# Shaping a minibinder for MtrA

The starting design is a 74-residue minibinder that lays its second and third helices against the target, the DNA-binding response regulator MtrA from an Anaerolineae bacterium.

Starting design: GKSKAEEIIELIKKIEKNGNPSEAISIVYFLFQILFKIVKEEDDEESKEAYKEAVRIYLKLVDKFKEKKEEENQ

Target, possibly a single domain of the protein: MSNLTKVLLVDDDPSTRHLFEAVLEYHNIQLMIAGSESEAVECLKETSPDIIVLDIVLPGKDGYKVLKTLRATPQCQCPVIATTAYYTLDSLPEFVQRGFDGYLLKPIHPENLVQYLEGVVGG

Here is the predicted structure of the unmutated complex.
């Protein structure tokens, strides 16, 4: 039984958004979507998600700077995981060293998404 | 005239209905990847709905497969 009920996705890629919509709807999990740092902050004013999934390749923004902004937001008391299509094996430990609670590499496999998010929230 | 998206989702539904889950999973996965490309190129409501339905069918097949594996292990 999952304690995961609300996810905030910060990603402007329509394909990632559609994937999250379909998968989370299947599992009856609420999804909030933001396409930018400012939209994400506005969402956090209204609710506290159980987990944030942040695309580190947002237009015009450094994903690590966005993480810092989200962490400074009083409503963000949850894990924040990175997602990206652009990585090397050497860059994966850096996500955690720089403050992410985990990572999801694109392409995201629909059958693994919720189980992974649940593991981060529970663990 | 059916669209490409309609043809693909109809094929996925036939495979779900008529295939055993383990074989159907691989075929459905391949077909919804094609829908993924169509959604990226056409970005219309019909393609988006077909993609969502295809993902739902895929997840249902995966769940059925997992249930069978658990029963065999008992």
């Amino acid at each position: 039984m999952s304690n995961l009920t609300k996810v905030l996705l910060v990603d402007d890629d329509p394909s990632t958004r559609h994937l999250f919509e379909a998968v989370l709807e299947y599992h009856n999990i609420q999804l909030m979507i933001a396409g930018s740092e400012s939209e994400a902050v506005e969402c956090l004013k209204e609710t506290s998600p159980d987990i944030i999934v942040l695309d580190i390749v947002l237009p015009g923004k450094d994903g690590y700077k966005v993480l810092k902004t989200l962490r400074a937001t009083p409503q963000c008391q949850c894990p924040v995981i990175a997602t990206t299509a652009y990585y090397t094996l050497d860059s994966l430990p850096e996500f955690v060293q720089r403050g992410f609670d985990g990572y999801l590499l694109k392409p995201i496999h629909p059958e693994n998404l919720v189980q992974y998010l649940e593991g981060v929230v529970g663990g | 005239g059916k669209s490409k998206a309609e043809e693909i989702i109809e094929l996925i539904k036939k495979i779900e209905k008529n295939g055993n889950p383990s074989e159907a999973i691989s075929i459905v996965y391949f077909l919804f990847q094609i829908l993924f490309k169509i959604v990226k190129e056409e970005d219309d409501e019909e393609s988006k709905e077909a993609y969502k339905e295809a993902v739902r069918i895929y997840l249902k097949l995966v769940d059925k497969f997992k249930e069978k594996k658990e029963e065999e292990n008992q």

Binder helix 2 touches target S15, H109 and P110. Helix 3 runs along the target helix spanning H18 to Y26 and also meets target P110 and E111. Below, residues belong to the binder unless marked as the target's.

Each trial alters the incumbent, the best design so far. All structures and binding effects here come from computation rather than measurement.

## Trial 1: V62Y

Q: V62, on helix 3, rests against target E111. How does V62Y alter the interaction?

A: The predicted interaction is essentially unaltered, and the incumbent stays. Tyrosine touches the same glutamate, so its ring seems tolerated without adding much.

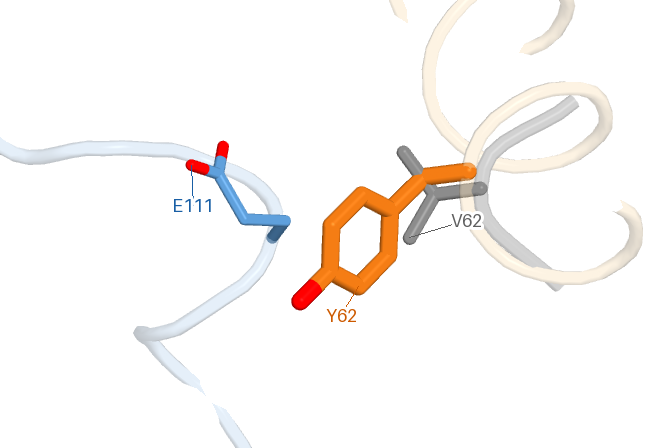
V62Y beside target E111, with the old side chain gray, the new one orange and target residues blue. These views use one predicted model apiece and draw its polar contacts as dashes; the description keeps to bonds found in a majority of the models.

## Trial 2: Y58T

Q: Y58, on helix 3, lies against target P110 and E111 and hydrogen-bonds to the latter. Does Y58T disrupt association?

A: Yes, predicted association suffers. The variant cannot be placed reliably, but threonine is probably too short to replace the ring's packing or reach the glutamate.

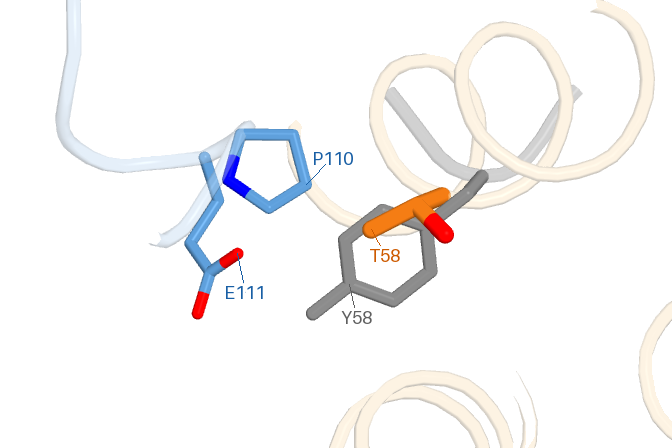
Y58T with target P110 and E111.

## Trial 3: L59T and V62K

Q: On helix 3, L59 nestles among target V23, Y26, P110 and E111, while V62 touches target E111. If I introduce L59T and V62K, does binding go down?

A: Yes, predicted binding drops sharply, and the pose is uncertain. Losing leucine from a largely nonpolar patch is a plausible cause, though the lysine may contribute.

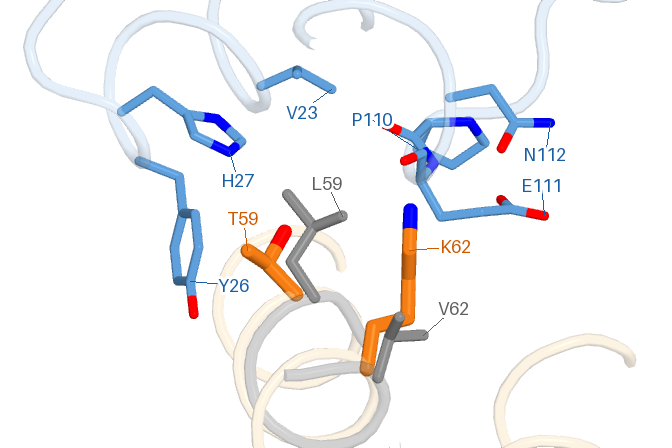
L59T and V62K laid onto the earlier design's pose, with target V23, Y26, H27, P110, E111 and N112.

## Trial 4: I27A

Q: I27, on helix 2, makes no lasting contact with the target. Before I order I27A, does it hurt binding?

A: No, it is predicted to be essentially neutral. Alanine makes no lasting contact either, which likely explains the indifference. The change is not kept.

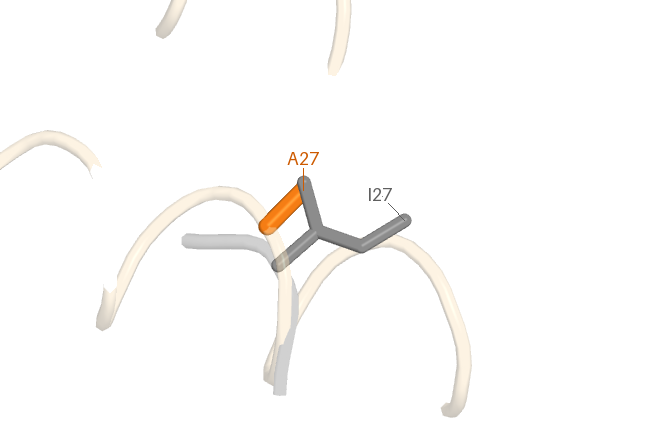
I27A, with no target residue near enough to draw.

## Trial 5: V55L

Q: V55, on helix 3, sits against target A22. Tighter or looser binding after V55L?

A: Looser, by prediction. No dependable pose emerges, but the helices may approach too closely here to accommodate a longer side chain.

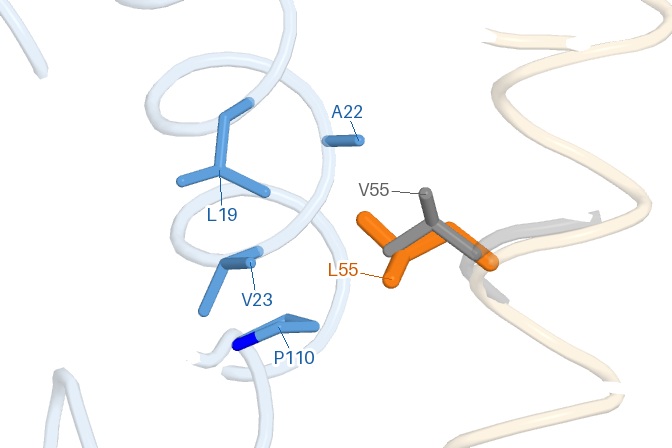
V55L with target L19, A22, V23 and P110.

## Trial 6: K48H and V55L

Q: On helix 3, K48 leans on target H18 and V55 on target A22. How do K48H and V55L together alter the interaction?

A: The predicted interaction is greatly diminished, with no trustworthy placement. V55L alone costs less, suggesting that histidine adds to the damage, at least in this pairing.

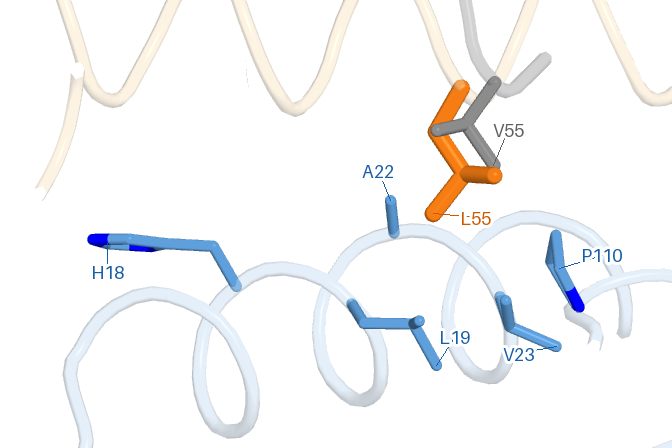
V55L with target H18, L19, A22, V23 and P110.

## Trial 7: F36Y and K60R

Q: F36, on helix 2, touches target S15, and K60, on helix 3, touches target Y26. Do F36Y and K60R disrupt association?

A: No, predicted association is strongly promoted, and this variant becomes the incumbent. Y36 still touches target S15 and adds a backbone hydrogen bond with it, plus a hydrogen bond to target D13. R60 stays against target Y26. Elsewhere, Y29 settles against target H109 and V39 against target P14 and S15, while R56 eases off target Y26.

The new hydroxyl plausibly suits this polar patch, but neither change is tested alone, so the credit belongs to the pair.

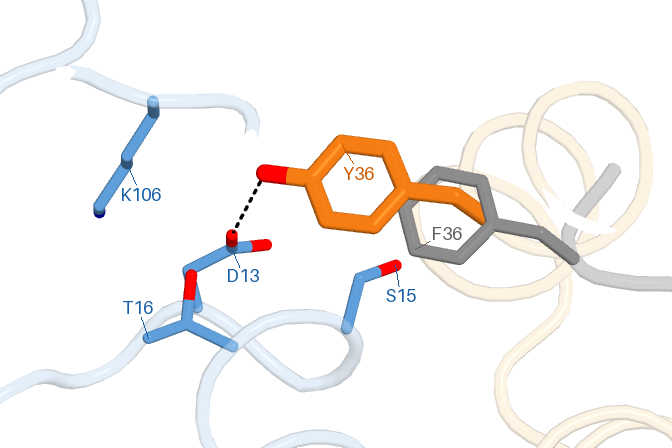
F36Y with target D13, S15, T16 and K106.

## Trial 8: R56Q and L59M

Q: On helix 3, R56 only grazes target E25 and Y26, while L59 contacts target V23, Y26, P110 and E111. If I introduce R56Q and L59M, does binding go down?

A: Yes, computed binding falls steeply. Q56 touches target A22 and hydrogen-bonds to its backbone, M59 trades target V23 for target H27, and V39 reaches target H18. Methionine may fit less snugly than leucine, or arginine's charge may be missed near target E25.

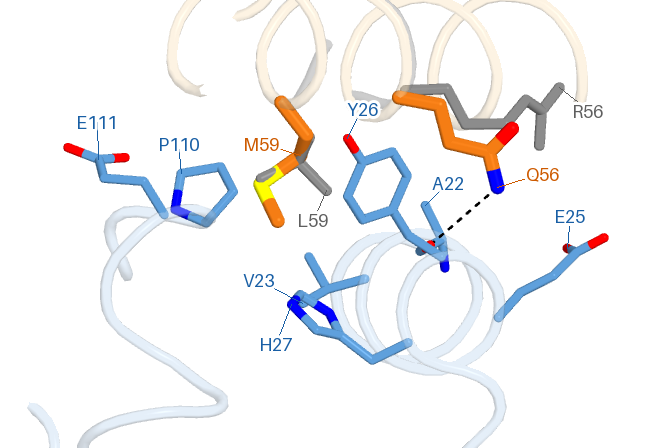
R56Q and L59M with target A22, V23, E25, Y26, H27, P110 and E111.

## Trial 9: K48A

Q: K48, early in helix 3, lies against target H18. Before K48A goes on the order sheet, does it hurt binding?

A: No, it is predicted to help, and it joins the incumbent. Alanine still touches target H18, so the contacts alone do not explain the gain. Perhaps a methyl group supplies enough packing without the cost of confining a flexible, charged chain.

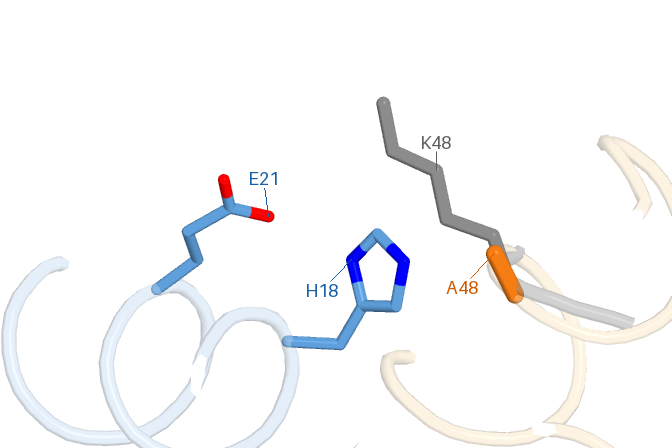
K48A with target H18 and E21.

## Trial 10: V39D and K52Y

Q: V39, on helix 2, contacts target P14 and S15. K52, on helix 3, lies along target H18 and A22 and forms a salt bridge with target E21. Tighter or looser after V39D and K52Y?

A: Much looser, as modelled. D39 hydrogen-bonds to target S15 and H18, while Y52 touches target E21 and A22 and hydrogen-bonds to target E25. The salt bridge disappears, as do Y36's backbone hydrogen bond with target S15 and the hydrogen bond from loop residue D43 to target H18. The new bonds apparently fail to repay these losses, though neither change can be singled out.

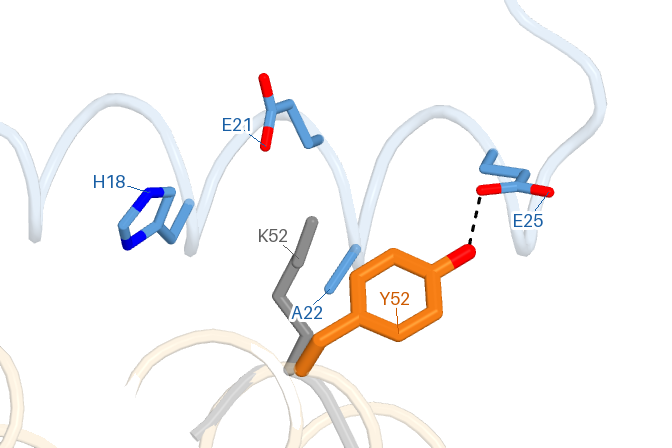
K52Y with target H18, E21, A22 and E25.

## Trial 11: V62Y

Q: V62 still meets target E111 from helix 3. How does V62Y alter the present incumbent's interaction?

A: It leaves the predicted interaction about the same and is not kept. Y62 touches target E111 while L59 loses that contact, and Y36's hydrogen bond to target D13, which comes and goes between models, returns. These shifts may offset each other.

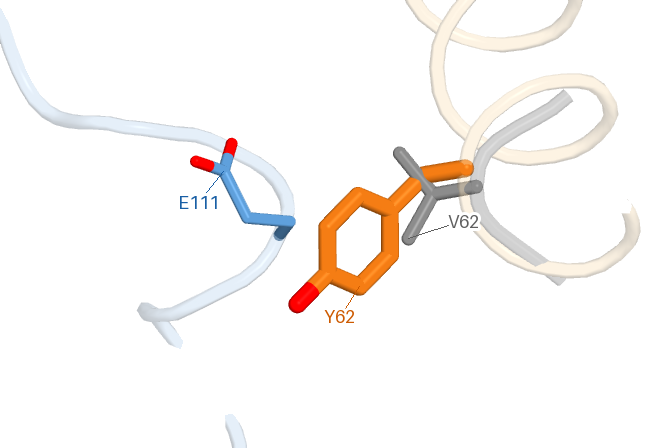
V62Y beside target E111.

## Trial 12: D63L

Q: D63, on helix 3, touches target Y26 and hydrogen-bonds to it. Does D63L disrupt association?

A: Yes, modelled association weakens. Leucine only brushes target Y26, and V55 loses contact with target L19, although Y36 bonds to target D13. The likely cost is the lost hydrogen bond, which leucine's side chain cannot make.

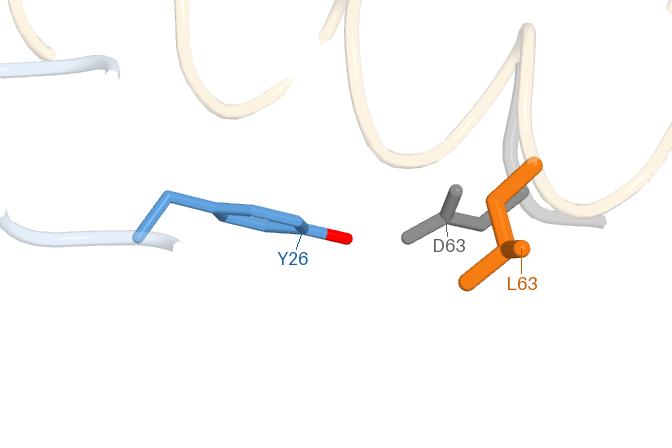
D63L beside target Y26.

## Trial 13: A48P

Q: A48, on helix 3, rests on target H18. If I introduce A48P, does binding go down?

A: Yes, predicted binding drops. Proline keeps that contact, but D43 loses its packing against target P14 and its hydrogen bond to target H18. Proline's rigid backbone may displace the neighbouring loop.

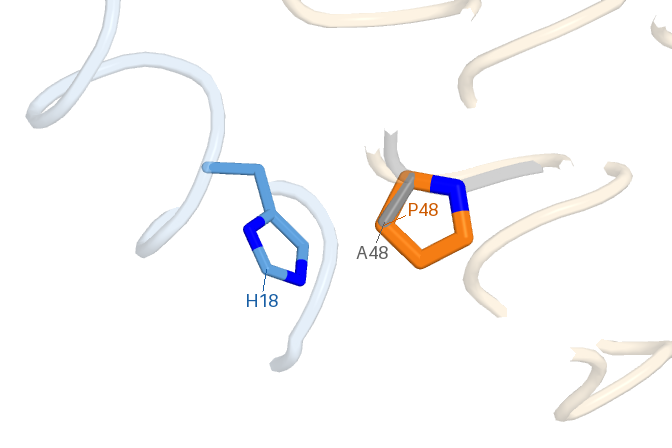
A48P beside target H18.

## Trial 14: V55F and Y58P

Q: On helix 3, V55 fits among target L19, A22 and P110. Y58 contacts target P110 and E111, hydrogen-bonding to the latter. Before I order V55F with Y58P, do they hurt binding?

A: Yes, predicted binding suffers badly, and the placement is unresolved. Phenylalanine may crowd the site, while proline removes the tyrosine ring and probably distorts the helix. Either could be responsible.

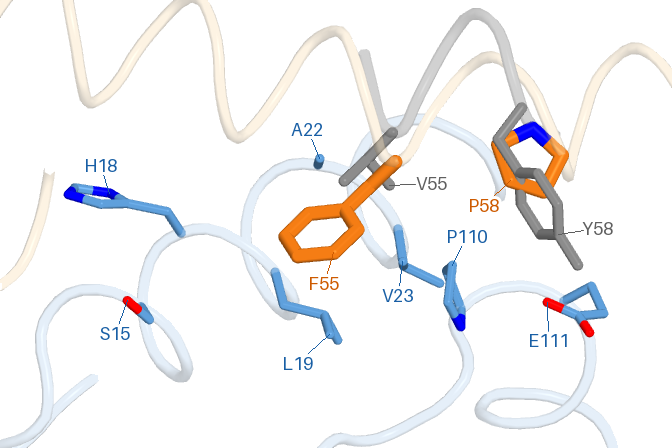
V55F and Y58P with target S15, H18, L19, A22, V23, P110 and E111.

## Trial 15: Y51L

Q: Y51, on helix 3, presses against target H18 and L19. Tighter or looser after Y51L?

A: Tighter, by prediction, and the change enters the incumbent. L51 touches target S15 instead. Y36 gains hydrogen bonds to target D13 and T16 and contact with target L19, which V55 gives up. The smaller side chain may leave Y36 room to settle in.

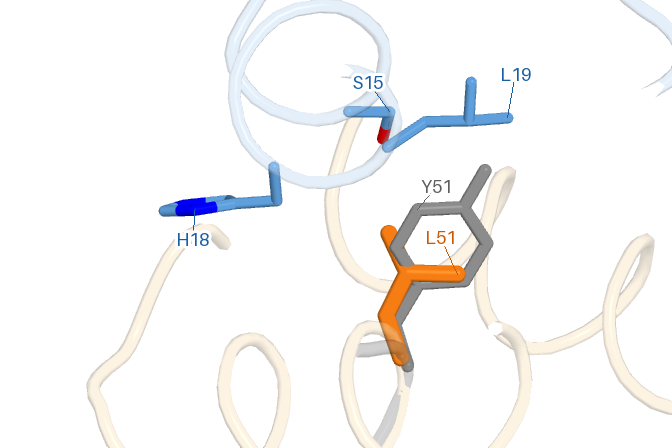
Y51L with target S15, H18 and L19.

## Trial 16: K40Q

Q: K40, on helix 2, forms a salt bridge with target D13 and a backbone hydrogen bond with target S15. How does K40Q alter the interaction?

A: The computed interaction is about the same, so the incumbent stays. Glutamine touches both residues, keeps the backbone bond and hydrogen-bonds to target D13, suggesting that a neutral polar group can stand in for the charge.

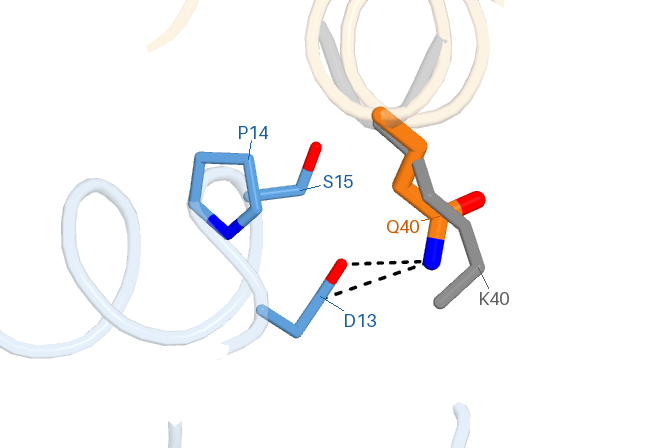
K40Q with target D13, P14 and S15.

## The final design

The best design comes from trial 15 and carries F36Y, K48A, Y51L and K60R. It is predicted to bind far better than the start, with a confidently modelled interface.

Final sequence: GKSKAEEIIELIKKIEKNGNPSEAISIVYFLFQILYKIVKEEDDEESAEALKEAVRIYLRLVDKFKEKKEEENQ

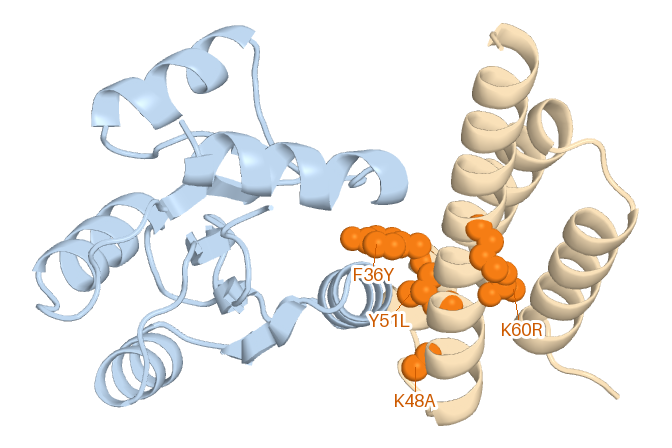
The final complex, with the target pale blue, the binder pale orange and side chains that differ from the start as orange spheres.

## What this target wants

On helix 2, the predictions favor tyrosine at 36, within hydrogen-bonding reach of target D13, S15 and T16, although its gain is seen only together with arginine at 60 on helix 3. Position 40 accepts lysine or glutamine. Y29, F32, V39 and loop residue D43 supply further contacts but are never tested individually.

On helix 3, they favor alanine at 48, leucine over tyrosine at 51 and compact valine at 55. Aromatic Y58 and nonpolar L59 cover target P110 and E111, K52 and R56 offer positive charge to target E21 and E25, and D63 accepts a hydrogen bond from target Y26. The support for K52, R56 and L59 comes only from paired changes. Position 62 tolerates valine or tyrosine.

The predictions argue against extra bulk at 55, proline in helix 3, and giving up the tyrosine at 58 or the hydrogen bond at 63. New hydrogen bonds are no guarantee of a gain when existing packing or charge pairing is lost along the way.